The target was protein S100 from the cat family (Felidae).

Target sequence: MSSPTETERCIESLIAVFQRYAGKDGNSCKLSKTEFLTFMNTELAAFTKNQKDPGVLDRMMKKLDTNSDGQLDFQEFLNLIGGLAIACHDSFLRSTHFQK

Starting minibinder sequence: SSELEEMINNILESAEELADELAEREPSEEELAQFKIKMDGHLYFLLLFGSKRQIRRAVRILRRAIKKAKSPRFRKLAEGYLKEYEEALQ

Predicted structure:
């Protein structure tokens, strides 16, 4: 069995990060609002330290929580991560364009 | 931070170019789908990490594109994002 590729490791890491924050037992795999806040402030700390509006996380949870259960499952978590990655990539392309 | 500020400025410039370009014609269904994907990502990023000043800039970008939009489908999609940013400013 060969070692994981870089892409496989990225996927495994996303799962591992979600599971680290998502809950206490191995069968309950959702992020509560509190767990989502902890994830944001720990894993995206460089970005979140300037955000002081207490309603932002609540609004974001409501937008991501398509089944309205007050928690985020892994698919909803990936929708957020994918959106953030797209935004970061757009910024990267613009920076590369200016750099030549 | 200044790195975050620069990232958001780049995101806003990308949004401005795309919205303005699509506003001036009838985009294909594929172009509208791409617009939605990018605008969802921009929305998440700005709501989580953007200042109110930067969100007001997104509002101005969308209002300008909506005003000149030639496609009803594009206008409706852009109006949806405008409402999301306006709610964040309340």
């Amino acid at each position: 069995m060969s070692s994981p590729t870089e892409t496989e490791r990225c996927i495994e890491s996303l799962i591992a990060v979600f599971q680290r924050y998502a809950g206490k037992d191995g069968n309950s795999c959702k992020l509560s609002k509190t767990e989502f806040l902890t994830f944001m402030n720990t894993e995206l700390a460089a970005f979140t330290k300037n955000q002081k509006d207490p309603g932002v996380l609540d609004r974001m949870m409501k937008k991501l929580d398509t089944n309205s259960d007050g928690q985020l499952d892994f698919q909803e978590f990936l929708n957020l991560i994918g959106g953030l990655a797209i935004a970061c990539h757009d910024s990267f392309l613009r920076s590369t364009h200016f750099q030549k | 931070s200044s790195e975050l500020e620069e990232m958001i400025n780049n995101i806003l410039e990308s949004a401005e170019e795309l919205a303005d370009e699509l506003a001036e014609r009838e985009p294909s269904e594929e172009e509208l789908a791409q617009f939605k994907i990018k605008m969802d990502g921009h929305l998440y990023f700005l709501l989580l990490f953007g200042s109110k000043r930067q969100i007001r800039r997104a509002v101005r970008i969308l209002r300008r594109a909506i005003k000149k939009a030639k496609s009803p489908r594009f206008r409706k999609l852009a109006e949806g994002y405008l409402k999301e940013y306006e709610e964040a400013l309340q």

All structures and binding outcomes described here came from computational prediction, not from measurement.

## Trial 1: His42→Leu

The substitution His42→Leu, in the binder's second helix, greatly reduced predicted binding relative to the starting design. Histidine had rested against target Ala87 and hydrogen-bonded to target Asp90. Leucine, which has no polar side-chain atoms, made no lasting contact, and binder Phe49 also lost two partners. The site appeared to favor a residue able to pair with the aspartate. The starting design remained the current lead.

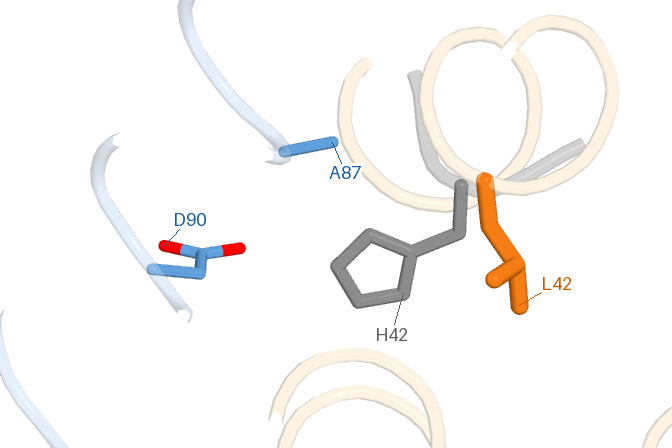
His42→Leu near target Ala87 and Asp90, with the old side chain in gray, the new one in orange and target residues in blue. The close-ups each come from a single predicted structure, whose polar contacts are dashed; the text follows the consensus of the predictions, so the two can differ.

## Trial 2: Asn10→Arg

With Asn10→Arg in the first helix, predicted binding was essentially unchanged. Asparagine had hydrogen-bonded to target Ser91 and Ser95. Arginine kept only the Ser91 bond but lay along both serines and target Arg94, perhaps trading one interaction for another. It was not adopted here.

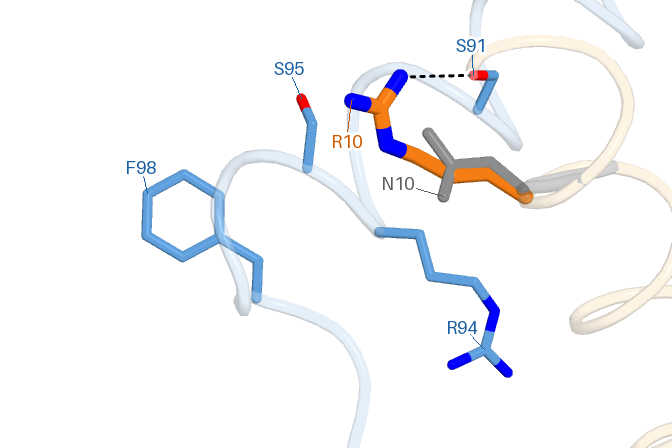
Asn10→Arg beside target Ser91, Arg94, Ser95 and Phe98.

## Trial 3: Glu17→Asp, Phe45→Met, Glu87→Lys

Together, Glu17→Asp, Phe45→Met and Glu87→Lys were predicted to impair binding. Binder Asp17 preserved the salt bridge to target Arg94, and position 87 only grazed the target with either charge. In the second helix, Met45 kept the phenylalanine's contacts with target Leu84 and Ala87 but missed Cys88. That loss was a plausible cause, though not an isolated one, and all three substitutions were dropped.

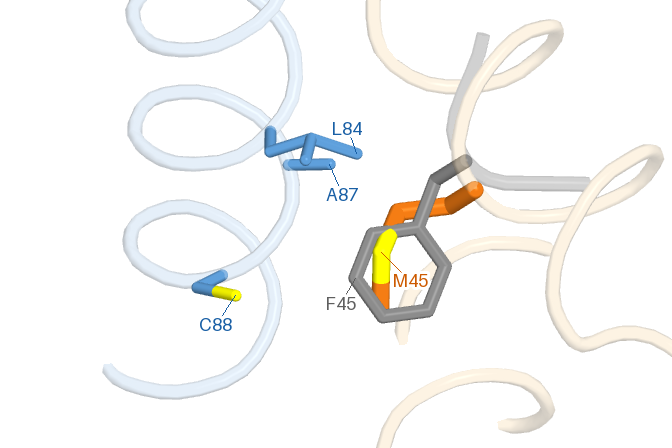
Phe45→Met with target Leu84, Ala87 and Cys88.

## Trial 4: Asn10→Arg, Gly50→Ala, Gln54→Glu

Combining Asn10→Arg, Gly50→Ala and Gln54→Glu improved predicted binding. Binder Arg10 lay against target Ser91, Arg94 and Ser95, now without hydrogen bonds. Ala50, in a binder loop, only brushed target Gln51, as glycine had, and position 54 in the third helix made no stable contact before or after.

These contacts did not explain the gain. Since Arg10 alone had been neutral, the other substitutions or the combination presumably mattered. All three were carried forward in the new current lead.

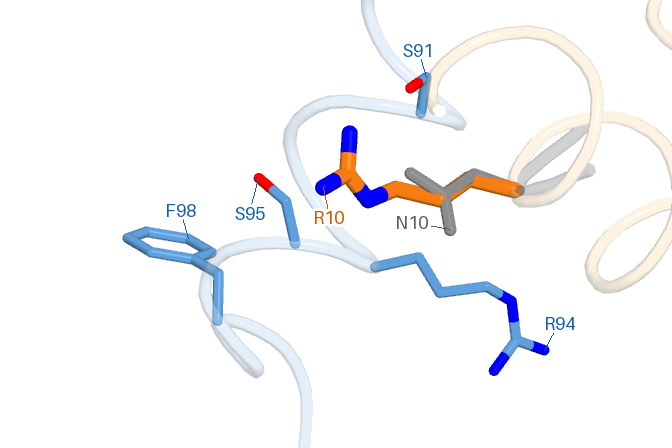
Asn10→Arg with target Ser91, Arg94, Ser95 and Phe98.

## Trial 5: Ser14→Met, Leu48→Phe, Glu84→Asp

Predicted binding was reduced by the set Ser14→Met, Leu48→Phe and Glu84→Asp. Binder Met14 replaced a hydrogen bond to target Asp90 with packing against Asp90 and Arg94, while Asp84 retained the salt bridge to target Lys63. Binder Leu48 had sat against target Met40 and Met60, its backbone hydrogen-bonded to Gln51. The bulkier Phe48 reached target Leu37 and Val56 but lost Met60 and that bond. No single substitution could be blamed, and none was kept.

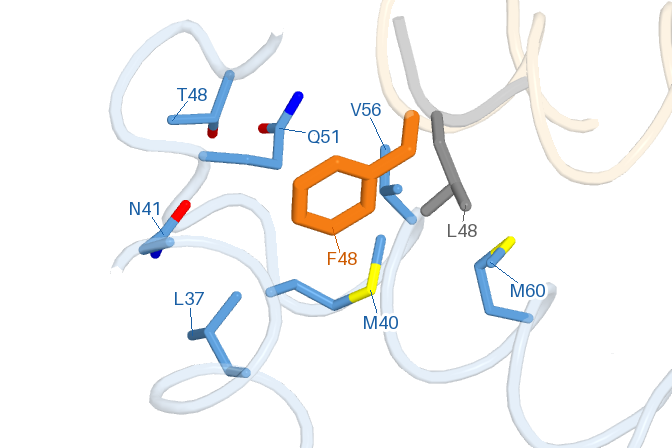
Leu48→Phe among target Leu37, Met40, Asn41, Thr48, Gln51, Val56 and Met60.

## Trial 6: Phe45→His, Leu47→Asn, Phe49→Tyr

Introducing Phe45→His, Leu47→Asn and Phe49→Tyr was predicted to impair binding severely. The binder could no longer be placed reliably on the target. The original second-helix residues had covered a largely nonpolar surface, including target Met40, Phe47, Met60 and Leu84. Burying three polar groups there would probably cost hydrogen bonds to water with little in return. The current lead was retained.

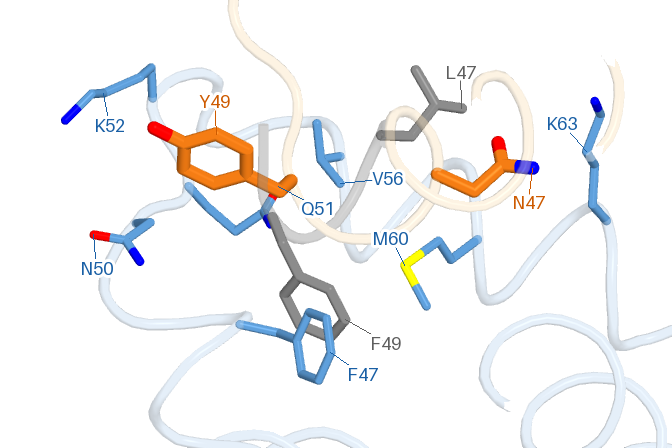
Phe49→Tyr and Leu47→Asn near target Phe47, Asn50, Gln51, Lys52, Val56, Met60 and Lys63.

## Trial 7: Phe45→Leu

On its own, Phe45→Leu reduced predicted binding. Like methionine earlier, leucine touched target Leu84 and Ala87 but not Cys88, and the backbone bond from binder Leu48 to target Gln51 also disappeared. Hydrophobicity alone seemed insufficient at a site that the phenyl ring covered more fully. Phe45 stayed.

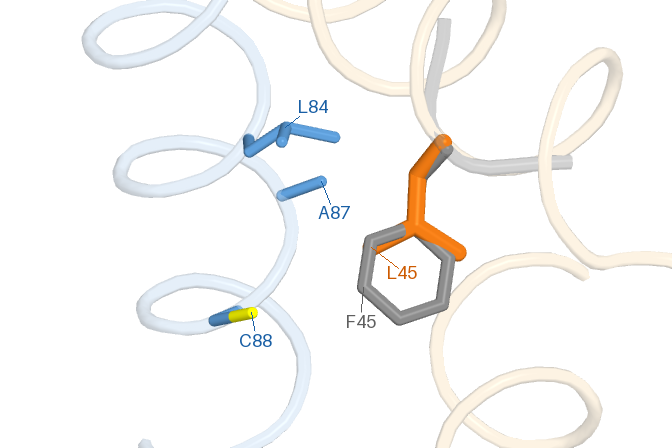
Phe45→Leu against target Leu84, Ala87 and Cys88.

## Trial 8: Glu17→Leu

Glu17→Leu left predicted binding about the same. This first-helix substitution removed a salt bridge to target Arg94, which leucine scarcely reached. The bridge may have been dispensable because binder Glu13 also paired with that arginine. The current lead kept its glutamate.

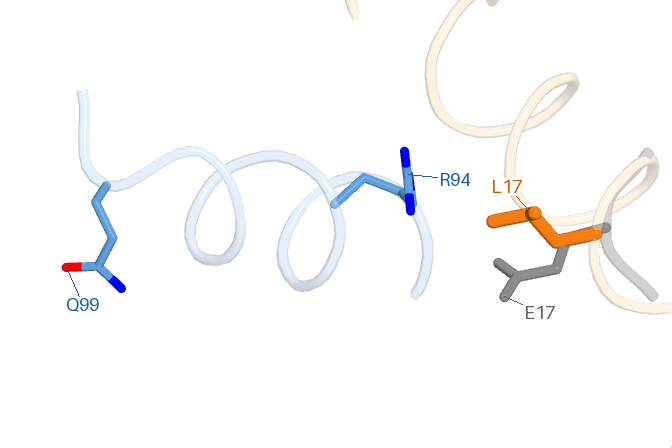
Glu17→Leu near target Arg94 and Gln99.

## Trial 9: Leu48→Phe

Tested alone, Leu48→Phe was predicted to impair binding. This time the ring kept target Met40 and Met60 and added Phe36, but the backbone hydrogen bond to target Gln51 was again missing. Reaching more residues did not help, possibly because the larger side chain shifted the neighboring backbone. Leucine was retained.

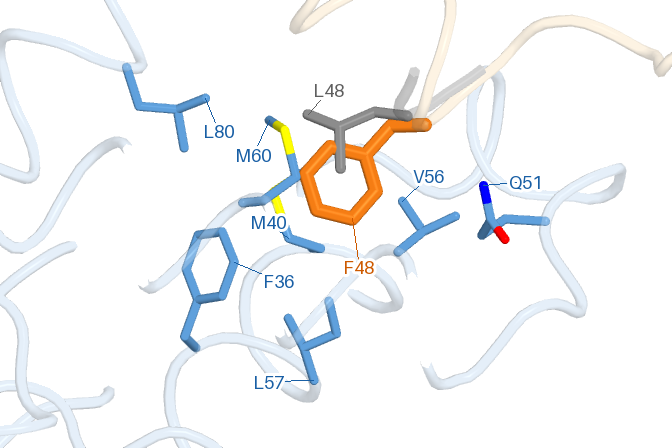
Leu48→Phe surrounded by target Phe36, Met40, Gln51, Val56, Leu57, Met60 and Leu80.

## Trial 10: Gly41→Ala, Phe49→Val, Glu84→Ser

The combination of Gly41→Ala, Phe49→Val and Glu84→Ser lowered predicted binding. Binder Ala41 gained packing against target Gly83 and Ile86, and Ser84 held target Lys63 by a hydrogen bond instead of a salt bridge. Where binder Phe49 had spanned target Met40, Phe47, Thr48 and Leu84, the small valine reached only Phe47. Binder Tyr44 and Leu47 also slipped off target Met60. Thinner hydrophobic coverage was a likely cause, although the substitutions were not separated. None was kept.

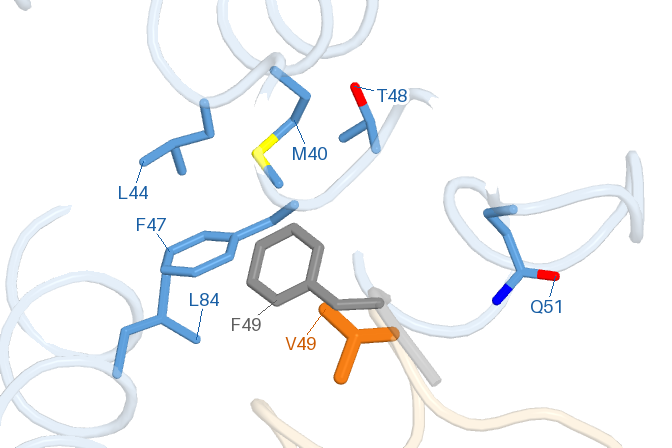
Phe49→Val with target Met40, Leu44, Phe47, Thr48, Gln51 and Leu84.

## Trial 11: Ser14→Ala

Predicted binding held steady with Ser14→Ala in the first helix. Alanine gave up the hydrogen bond to target Asp90 but still rested against it. Unlike the His42 contact with the same aspartate, this bond appeared to add little. The current lead was unchanged.

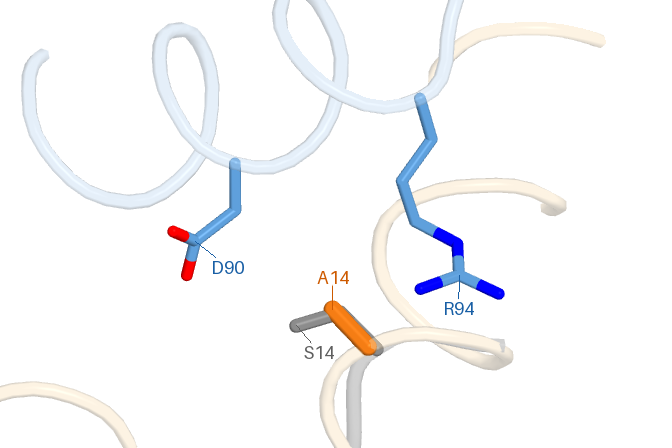
Ser14→Ala beside target Asp90 and Arg94.

## Trial 12: Leu48→Glu

Leu48→Glu sharply reduced predicted binding. Glutamate touched target Met40 and Thr48 but lost Met60 and the backbone bond to Gln51. Elsewhere, binder Tyr44 left target Met60 and binder Phe49 left target Met40. A carboxylate is costly to strip of water, which probably made it a poor fit between the two methionines. It was discarded.

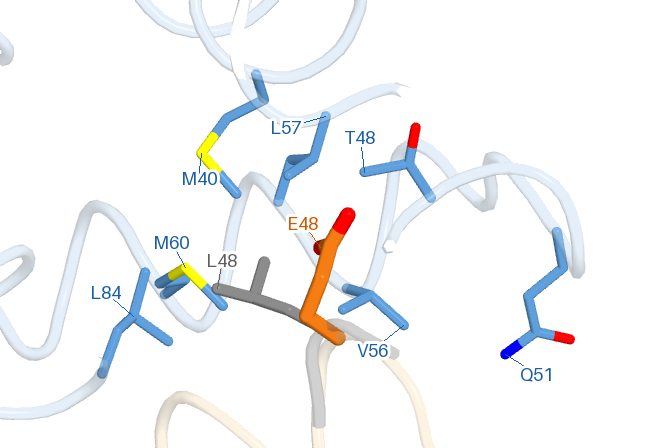
Leu48→Glu among target Met40, Thr48, Gln51, Val56, Leu57, Met60 and Leu84.

## Trial 13: Tyr44→Ile

Tyr44→Ile, in the second helix, was predicted to improve binding. Tyrosine had contacted target Met60, Leu64, Leu80 and Gly83, whereas isoleucine settled against Met60 and Leu84. Binder Phe49 also lost target Thr48, so the gain did not come from broader contact. A compact side chain with no hydroxyl to accommodate may have suited this nonpolar patch better. The variant became the current lead.

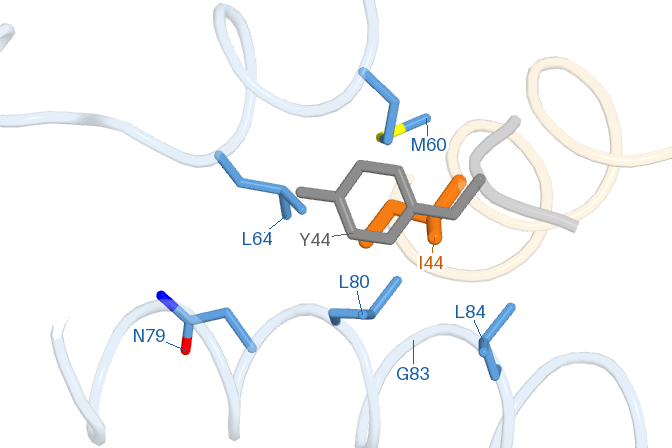
Tyr44→Ile with target Met60, Leu64, Asn79, Leu80, Gly83 and Leu84.

## Trial 14: Ile37→Thr

Ile37→Thr made no appreciable difference to predicted binding. Both side chains only skimmed target Ile86, suggesting that this second-helix position was too peripheral for its polarity to matter. The substitution was not carried forward.

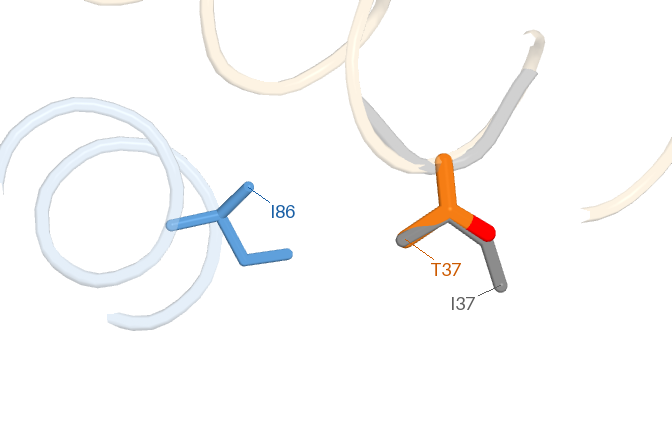
Ile37→Thr next to target Ile86.

## Trial 15: Leu47→Phe

With Leu47→Phe in the binder, predicted binding was reduced. The ring lay against target Met60 and Lys63 just as leucine had, so the contacts offered no explanation beyond showing that the extra bulk found no new partner. The current lead kept Leu47.

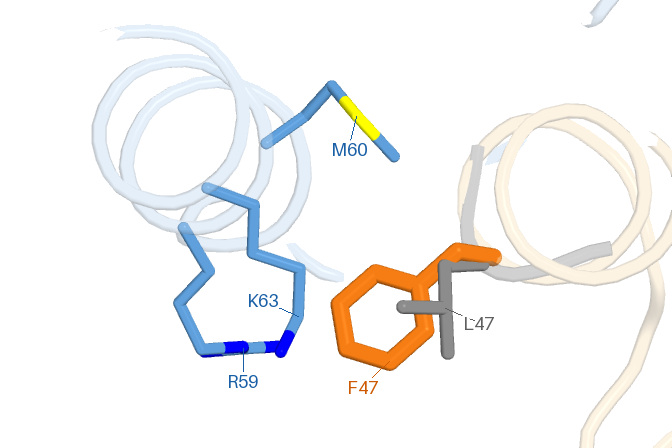
Leu47→Phe near target Arg59, Met60 and Lys63.

## Trial 16: Gly41→His, Phe45→Tyr, Phe49→Met

Gly41→His, Phe45→Tyr and Phe49→Met together caused a large drop in predicted binding. No dependable bound arrangement emerged. Binder Gly41 had lain near target Gly83 and Ala87, where histidine might have been crowded. Tyr45 added a hydroxyl at a mostly nonpolar site, and Met49 removed a ring that had covered three hydrophobic residues. Any of these could have contributed, and all were dropped.

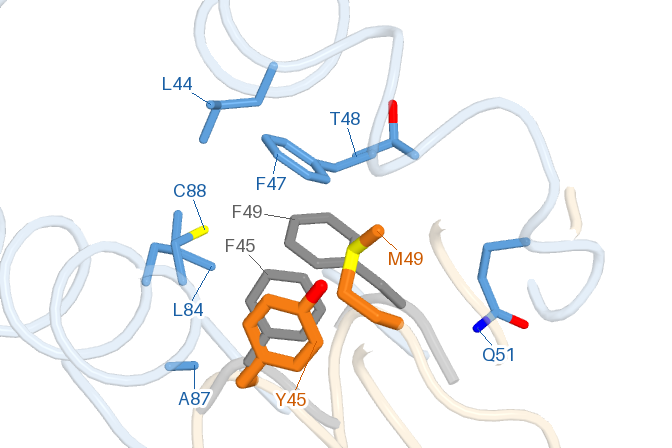
Phe49→Met and Phe45→Tyr with target Leu44, Phe47, Thr48, Gln51, Leu84, Ala87 and Cys88.

## Trial 17: Glu17→Trp

After Glu17→Trp, predicted binding was effectively unchanged. The salt bridge to target Arg94 vanished, and although an indole ring can stack against arginine, this one hardly met it. Tryptophan was not adopted.

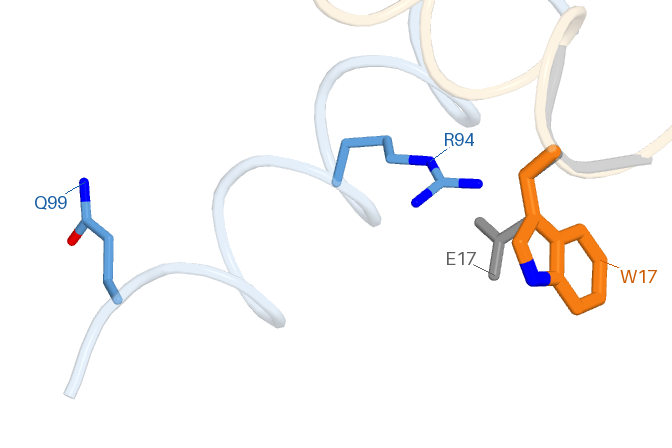
Glu17→Trp near target Arg94 and Gln99.

## Trial 18: Glu17→Tyr

Glu17→Tyr neither improved nor impaired predicted binding. Tyrosine exchanged the salt bridge for a glancing contact with target Arg94, as leucine and tryptophan had, again suggesting a tolerant edge position. The current lead stood.

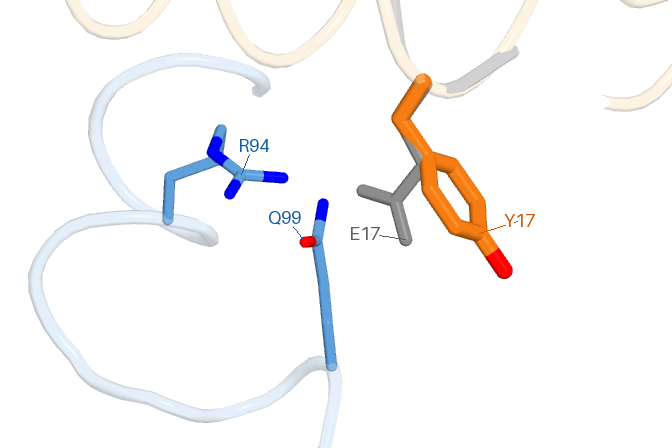
Glu17→Tyr beside target Arg94 and Gln99.

## What the predictions favored

The best design came from trial 13 and carried Asn10→Arg, Tyr44→Ile, Gly50→Ala and Gln54→Glu. Its predicted binding was greatly improved over the start, and its interface was modelled with confidence.

Final sequence: SSELEEMINRILESAEELADELAEREPSEEELAQFKIKMDGHLIFLLLFASKREIRRAVRILRRAIKKAKSPRFRKLAEGYLKEYEEALQ

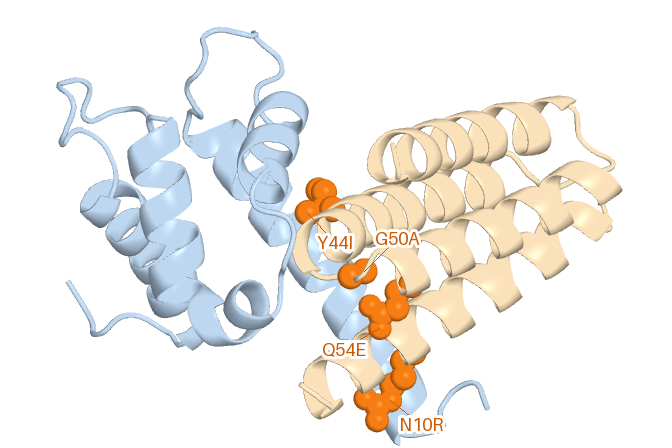
The final complex, with the target in pale blue, the binder in pale orange and side chains that differ from the start as orange spheres.

The predictions favored a closely fitted hydrophobic face on the binder's second helix. Phe45 covered target Leu84, Ala87 and Cys88, and Phe49 covered target Met40, Phe47 and Leu84. Around target Met60, aliphatic side chains at binder positions 44, 47 and 48 fared better than the aromatic ones tried. The first helix extended this face through Leu4, Met7 and Ile11, which were never varied.

Among the polar contacts, the clearest preference was for binder His42, hydrogen-bonded to target Asp90. Salt bridges from binder Glu13, Lys38 and Glu84 to target Arg94, Asp90 and Lys63, respectively, were present but not tested individually. Binder positions 10, 14, 17 and 37 tolerated the single substitutions tried.

The predictions argued against leucine at binder position 42, a smaller side chain at 45, and phenylalanine at 47 or 48. They also disfavored combinations that replaced Phe49 and, most strongly, charged or polar groups within the hydrophobic face.